# Antibody contacts on glycine cleavage system H protein

This site on the glycine cleavage system H protein of Burkholderia cenocepacia posed a mixed chemical problem. Hydrophobic side chains lay among acidic ones and exposed backbone, and a binder had to cover the former without stranding polar groups away from water.

Target sequence: MSNVPADLKYTDEHEWIRTEADGTLTVGITDHAQSTLGDIVFLELPEVGKSVNAGDAVGVVESVKAASDIYSPVSGEVVAVNEAATDAPEEVNGDAYGVWLFKIKLAAGASTDKLIDADAYSKLID

Starting antibody Fv: VH: QVQLVQSGAEVKKPGASVKVSCKASGYTSTSVIFHWVRQAPGQGLEWVGWIYVKNGETFYAQKFRGRVTMTRDTSISTAYMELSRLRSDDTAVYYCARNAPKKSPHVFHYWGRGTLVTVSS VL: QAVLTQPPSVSGAPGQRVTISCTGSSSLSGRGNRVHWYQQLPGTAPKLLIYGDDKRASGVPDRFSGSKSGTSASLAITGLQAEDEADYYCQSYDDINGDLVFGGGTQLTVL

The predicted pose of the binder on its target:
């Protein structure tokens, strides 16, 4: 069984989302995604200040044998990126839920229709 | 910055094997890939395969599986490609190429000058 | 097998703009795939020109640019110079077969 924390939200593209106390969204890739990719050697993350729409390809994660887009789960503005993750992308393999990738401030009125709970996500990867 | 220095030209007969080396000079990381790419006379570029320096994992293009072996020696920053059961259509320049550290493993940032392998009777 | 198709040749006069297309089979539309471009001057090893669809490698003049839409990528060269006469290759990753794939190459002639 893949580790799927109950307190997070997910996308069908294998991103996880944590809503922070100030309302910003912290985004990473799931344990299922890192396991499928294998040893991660490259991350391309969006620039801070970039406006994005839900479903936009905003970055790339690459292992030696795979490449996958990272999609924005929501419409909003990128407010932080994890530079430590780009400096040591293999850290994602060791702790997919602790090594976040970027943070988004949700746009006013933006839809969260892509976000699913842990039970729905567990069915998706089963 | 990184220079890839390849072994010299080889002349081989059909049925023989050849082993080409590629030494990286300059500061390097182990989280990098050596690629091998060949180019027959007057033809385009053809990817042969890669080796991951960190753990020695390899992946070969389907056309070369069963005839190619890629190895590396991390103590001297050198990658090797051995091609067996040579035939005349293996005559080509064999390039090694490598990604830059912390850059995409699927991009050839650095290239050697190539090693001409001629297969003739 | 993934295939990247390029025109075999293109030409232009000094100062003009030329484009070189790179059209993929269905595998180029795979997730995370990027298109990269290499320049090969006569008698030399290839050199990285554009990576990640549209990013210039270090030292590459801004008259070289890349773009990608769907299964099609393009290299544009503006202000064409005699020194640009070379072969140009696109390259991508085939996520179905795990192969790295080159286009057939395009010979650019500067007239």
């Amino acid at each position: 069984m893949s580790n799927v924390p109950a307190d997070l939200k997910y996308t069908d593209e294998h991103e996880w989302i944590r809503t922070e106390a100030d309302g910003t969204l912290t985004v990473g890739i799931t344990d299922h995604a890192q396991s499928t990719l294998g040893d991660i050697v490259f991350l391309e993350l969006p620039e801070v200040g970039k406006s994005v729409n839900a479903g936009d390809a905003v970055g790339v994660v690459e292992s030696v044998k795979a490449a996958s887009d990272i999609y924005s789960p929501v419409s909003g503005e990128v407010v932080a990126v994890n530079e430590a993750a780009t400096d040591a992308p293999e850290e994602v393999n060791g702790d997919a839920y602790g090594v976040w990738l970027f943070k988004i401030k949700l746009a006013a009125g933006a839809s969260t229709d892509k976000l699913i709970d842990a039970d729905a996500y567990s069915k998706l990867i089963d | 910055q990184v220079q890839l220095v390849q072994s010299g030209a080889e002349v081989k007969k059909p049925g023989a094997s050849v082993k080409v080396s590629c030494k990286a000079s300059g500061y390097t990381s182990t989280s990098v890939i050596f690629h091998w790419v060949r180019q027959a006379p007057g033809q385009g570029l053809e990817w042969v395969g890669w080796i991951y320096v960190k753990n020695g994992e390899t992946f070969y293009a389907q056309k070369f599986r069963g005839r190619v072996t890629m190895t590396r020696d991390t103590s001297i920053s050198t990658a090797y490609m051995e091609l067996s059961r040579l035939r005349s259509d293996d005559t080509a320049v064999y390039y090694c190429a490598r990604n830059a550290p912390k850059k995409s493993p699927h991009v050839f940032h650095y290239w050697g000058r190539g090693t001409l392998v001629t297969v003739s009777s | 097998q993934a295939v990247l198709t390029q025109p075999p040749s293109v030409s232009g006069a000094p100062g003009q703009r030329v484009t070189i297309s790179c059209t993929g089979s269905s595998s180029l539309s795979g997730r995370g795939n990027r298109v990269h471009w290499y320049q090969q001057l006569p008698g030399t090893a290839p050199k990285l020109l554009i990576y990640g669809d549209d990013k210039r490698a270090s030292g590459v003049p801004d008259r070289f640019s890349g773009s990608k839409s769907g299964t099609s990528a393009s290299l544009a060269i503006t202000g064409l110079q005699a020194e640009d006469e070379a072969d140009y290759y696109c390259q991508s990753y085939d996520d179905i077969n795990g192969d790295l794939v080159f286009g057939g190459g395009t010979q650019l002639t500067v007239l």

All structures and binding effects were computed rather than measured, and may be mistaken. Numbering is sequential along each chain. Binder residues are labelled heavy-chain or light-chain, and all others belong to the target. Each variant was compared with the template, the best design up to that point.

## The heavy-chain loops around Glu62 and Val64

Heavy-chain His106Phe + light-chain Arg31Ala left predicted binding about level with the template. The phenylalanine traded hydrogen bonds to Glu62 and the Val64 backbone for broader packing. The alanine gave up a salt bridge to Glu13 and a hydrogen bond to Tyr71, settling against Val60 and Asp69. New packing may have offset the polar losses.

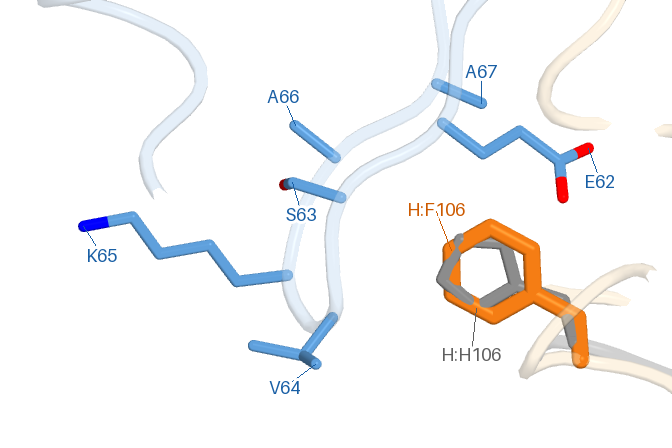
Heavy-chain His106Phe beside target Glu62, Val64 and Ala66, with the old side chain gray, the new one orange and target residues blue. Only one of the repeated predictions is pictured each time, with dashes for its possible hydrogen bonds; the text counts only contacts that most of the models share.

Heavy-chain Pro105Tyr + His106Gln reduced predicted binding. The tyrosine still lay against Val41 and Val64, but the glutamine lacked the histidine's hydrogen bonds. Heavy-chain Tyr52 and Lys54 also lost their hold on Asp39, suggesting that the disturbance spread beyond the edited loop.

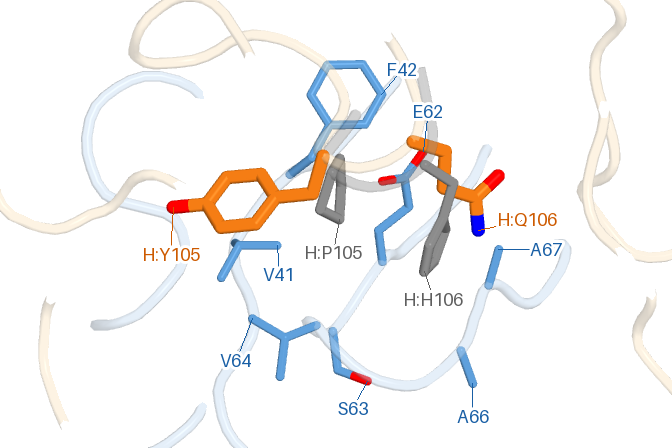
Heavy-chain Pro105Tyr + His106Gln near target Val41, Glu62 and Val64.

Heavy-chain Tyr52His + Pro105Leu was evaluated next and hurt modelled binding severely. The tyrosine had hydrogen-bonded to Asp39, and both original residues had covered Val41 and Val64. The variant could not be placed reliably on the target, so there were no new contacts to interpret.

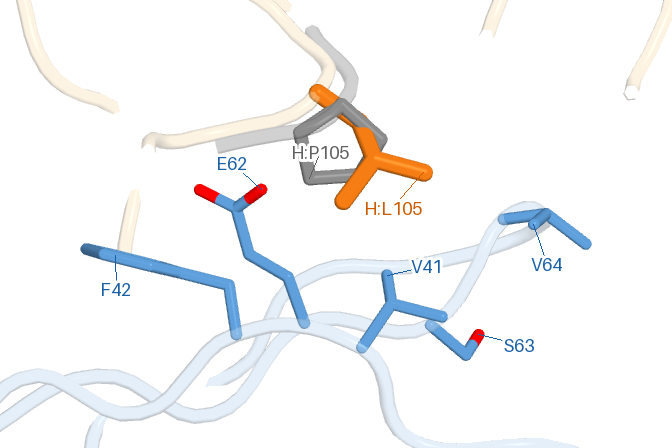
Heavy-chain Pro105Leu with target Val41, Glu62 and Val64.

## The Ala66 to Asp69 strand and the Asp39 loop

The heavy-chain Lys103Gln + light-chain Gly32Ser + Tyr93Phe variant was predicted to bind more tightly and became the template. The serine kept glycine's backbone hydrogen bond to Asp69, added one from its hydroxyl, and nestled against Ala67 and Ser68. The phenylalanine lost tyrosine's bond to the Lys65 backbone but reached Ala67 as well as Ala66. Heavy-chain position 103 only grazed Phe42 before and after. A closer fit along the strand was a plausible cause, though no edit was isolated.

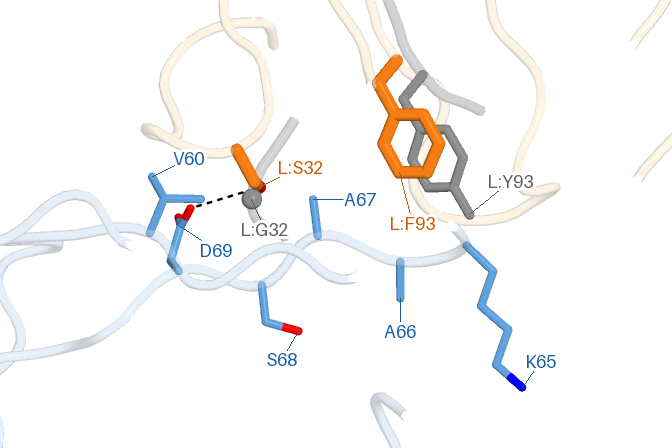
Light-chain Gly32Ser + Tyr93Phe along target Lys65 to Asp69.

Once heavy-chain Lys54Tyr + light-chain Asp95Met was introduced, the computed interaction weakened. The methionine rested on Ala67, which the aspartate had hardly reached. Meanwhile, Asp39 lost both its salt bridge to the lysine and its hydrogen bond to heavy-chain Tyr52, a combined loss that may have outweighed the added packing.

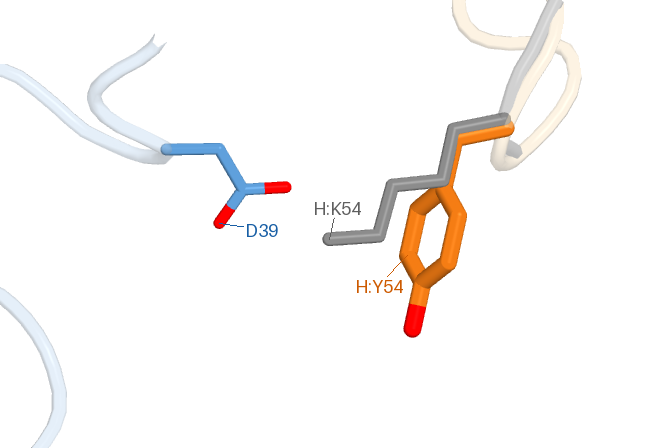
Heavy-chain Lys54Tyr beside target Asp39.

Light-chain Gly30Asn + Ser32Thr brought predicted binding down. The asparagine found no lasting partner where glycine had skimmed Asp69. The threonine lay along Ala67 to Asp69 without serine's hydrogen bonds, perhaps because its extra methyl group fitted poorly so close to the strand.

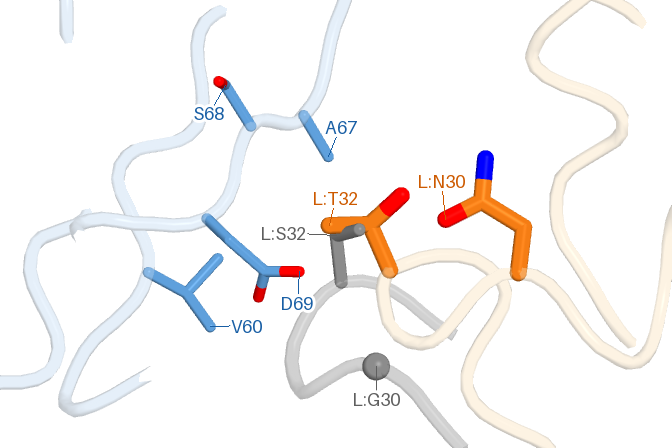
Light-chain Gly30Asn + Ser32Thr near target Ala67, Ser68 and Asp69.

## The acidic flanks at Asp39 and Glu44

Heavy-chain Lys54Arg + light-chain Arg31Ser did not appreciably alter predicted binding. The new arginine preserved the salt bridge to Asp39. The serine hydrogen-bonded to Asp69 but gave up the Glu44 salt bridge and packing along Ala57 to Val60. Light-chain Lys55 picked up Glu44, possibly compensating.

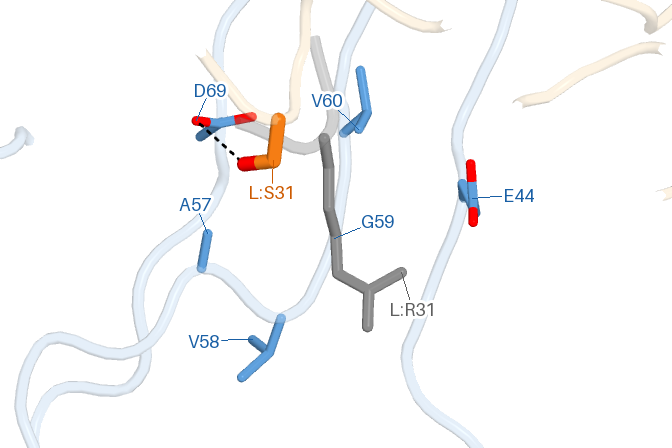
Light-chain Arg31Ser with target Glu44, Val60 and Asp69.

When heavy-chain Ile33Trp + light-chain Arg31Asn was assessed, modelled binding suffered greatly. The tryptophan reached Val41 as well as Val64, while heavy-chain Tyr52 parted from Asp39. The asparagine bonded to the Gly59 backbone and lost the Glu44 salt bridge. Since the previous variant had tolerated that loss, crowding by tryptophan was a reasonable but unproven explanation.

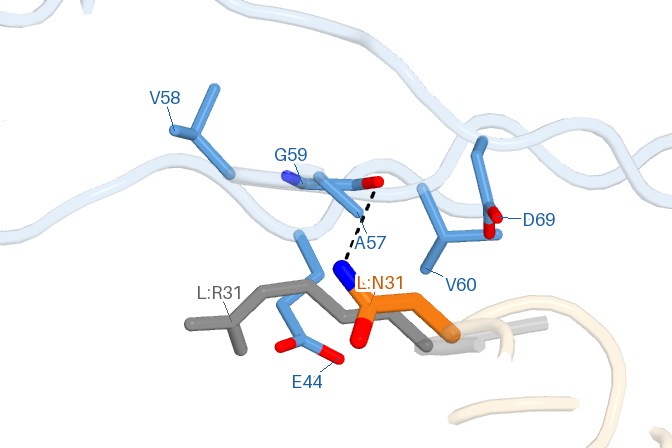
Light-chain Arg31Asn near target Glu44, Gly59 and Asp69.

The heavy-chain Ser31Arg + light-chain Asp95Asn variant was computed to bind more tightly than the template and replaced it. Where serine had merely brushed Val41, arginine formed salt bridges with Asp39 and Glu90. The asparagine turned a marginal contact with Ala67 into packing and a hydrogen bond to its backbone. Both edits made the binder more positive, which probably suited this acidic surface.

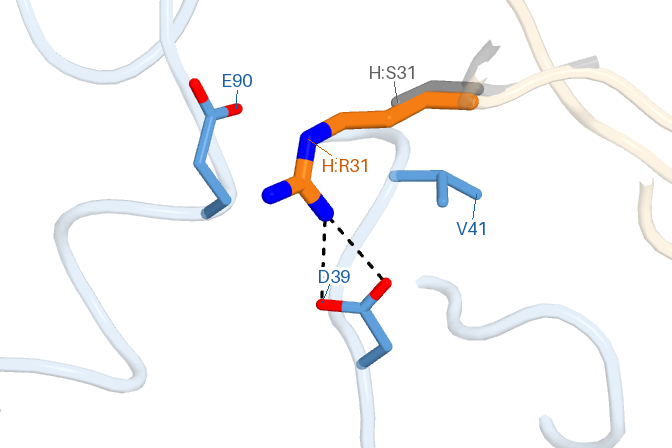
Heavy-chain Ser31Arg with target Asp39, Val41 and Glu90.

## Around the Val64 and Lys65 loop

With light-chain Arg34Lys + Asn95Trp in place, the modelled interaction weakened. The lysine retained the salt bridge to Glu44. The tryptophan spread over Glu62 and Lys65 to Ala67 but lost the backbone hydrogen bond. Heavy-chain His106 let go of Glu62, and heavy-chain Pro105 of Val64, so the large ring may have displaced its neighbours.

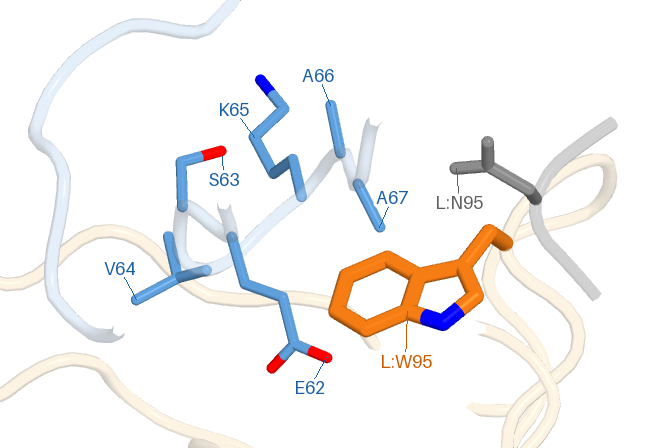
Light-chain Asn95Trp beside target Glu62 to Ala67.

Heavy-chain Ile33Ala + Lys54Tyr raised predicted binding, and both edits were carried forward. The alanine touched Val64 as isoleucine had, while the tyrosine gave up the Asp39 salt bridge for a glancing contact. These contacts did not explain the gain. Unlike in the earlier heavy-chain Lys54Tyr variant, however, Asp39 remained paired with heavy-chain Tyr52 and now had heavy-chain Arg31, which may have made the lysine dispensable.

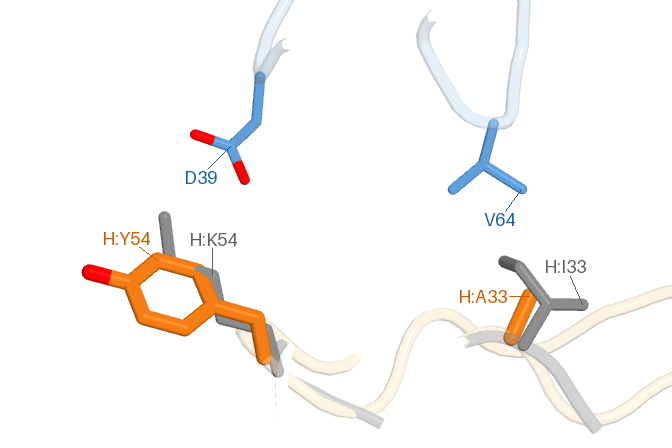
Heavy-chain Ile33Ala + Lys54Tyr with target Asp39 and Val64.

## The strand surface from Phe42 to Glu62

Heavy-chain Gln103Ile + Ser104Trp + light-chain Gly30Lys sharply reduced predicted binding. The isoleucine stayed peripheral, the lysine leaned on Asp69, and the tryptophan kept serine's contacts with Phe42 and Glu62. Val64 gained contact with heavy-chain His106 but lost heavy-chain Ala33 and Pro105, suggesting that added bulk shifted the loops.

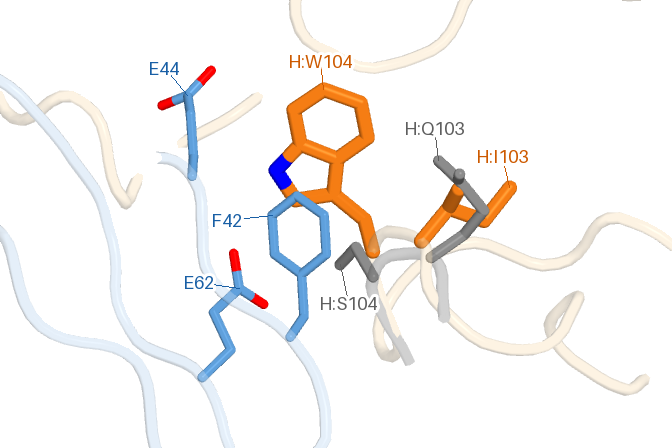
Heavy-chain Gln103Ile + Ser104Trp near target Phe42, Glu44 and Glu62.

On evaluation, heavy-chain Ser104Tyr + His106Lys hurt computed binding. The tyrosine hydrogen-bonded to Glu44 instead of Glu62, and the lysine formed a salt bridge with Glu62. Heavy-chain Ala33 and Pro105 again came away from Val64, a loss that the new charge pair apparently could not repay.

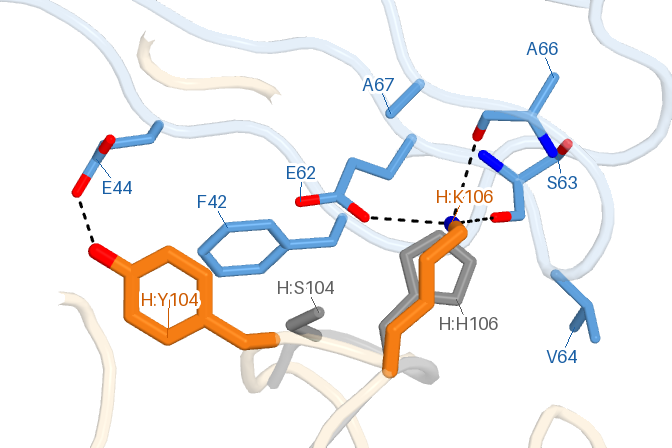
Heavy-chain Ser104Tyr + His106Lys with target Phe42, Glu44, Glu62 and Val64.

The heavy-chain Trp50Leu + Glu57Gly + light-chain Arg31Tyr variant was predicted to bind far less tightly. The leucine kept Val64 but lost Lys65, and the glycine, like the glutamate, made little contact. The tyrosine covered Ala57 to Val60 without bridging to Glu44. Heavy-chain Arg31 also lost Asp39, and heavy-chain Ala33 lost Val64. Removing the tryptophan may have loosened that region, though the edits could not be separated.

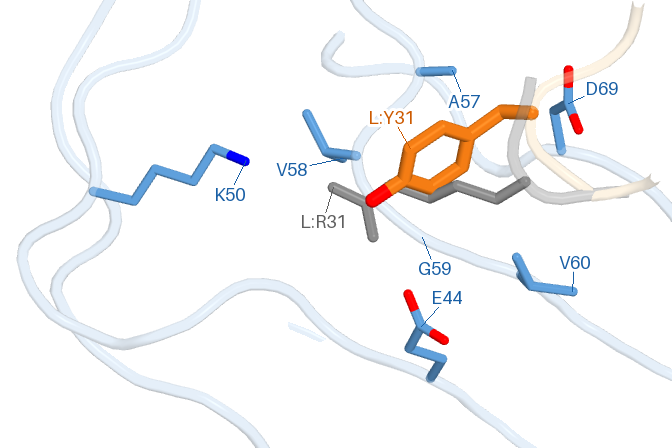
Light-chain Arg31Tyr beside target Glu44 and Ala57 to Val60.

After heavy-chain Gln103Gly + light-chain Arg31Ala was introduced, the modelled interaction stayed about as strong. The glycine remained at the fringe of Val41 and Phe42. The alanine kept only the backbone hydrogen bond to Asp69, shedding both arginine's attraction to Glu44 and its closeness to positively charged Lys50. Those effects may have roughly cancelled.

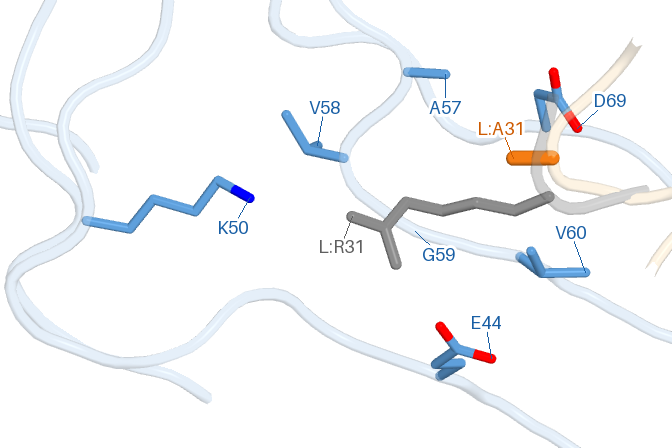
Light-chain Arg31Ala with target Glu44, Lys50 and Asp69.

## The whole interface

The best design carried heavy-chain Ser31Arg + Ile33Ala + Lys54Tyr + Lys103Gln and light-chain Gly32Ser + Tyr93Phe + Asp95Asn. It was predicted to bind far better than the start, with a confidently modelled interface.

Final sequence: VH: QVQLVQSGAEVKKPGASVKVSCKASGYTSTRVAFHWVRQAPGQGLEWVGWIYVYNGETFYAQKFRGRVTMTRDTSISTAYMELSRLRSDDTAVYYCARNAPKQSPHVFHYWGRGTLVTVSS VL: QAVLTQPPSVSGAPGQRVTISCTGSSSLSGRSNRVHWYQQLPGTAPKLLIYGDDKRASGVPDRFSGSKSGTSASLAITGLQAEDEADYYCQSFDNINGDLVFGGGTQLTVL

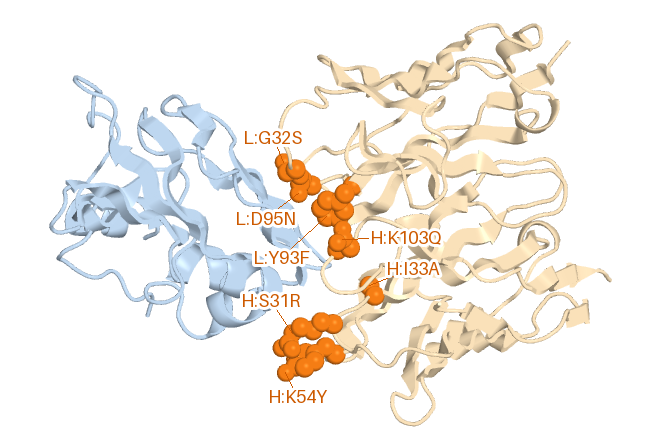
The final complex, with the target pale blue, the binder pale orange and side chains that differ from the start as orange spheres.

The predictions favored enclosing Val64 with aromatic heavy-chain Trp50 and Tyr52 and compact heavy-chain Ala33 and Pro105, while heavy-chain Ser104 and His106 hydrogen-bonded to Glu62. They favored a long, positive side chain at heavy-chain position 31 to reach Asp39 and Glu90. Along Ala66 to Asp69, they preferred a phenyl ring at light-chain position 93 and small hydrogen-bonding residues, light-chain Ser32 and Asn95. Heavy-chain position 103 was permissive, and light-chain position 31 accepted alanine or serine despite arginine's extensive contacts.

The predictions disfavored variants with added bulk at heavy-chain positions 33, 104 or 105, threonine at light-chain position 32, or large hydrophobic residues at light-chain position 95. Because edits came in groups, these preferences remained inferences. The recurring pattern to avoid was a new local contact gained while Val64 lost packing or Asp39 lost its polar partners.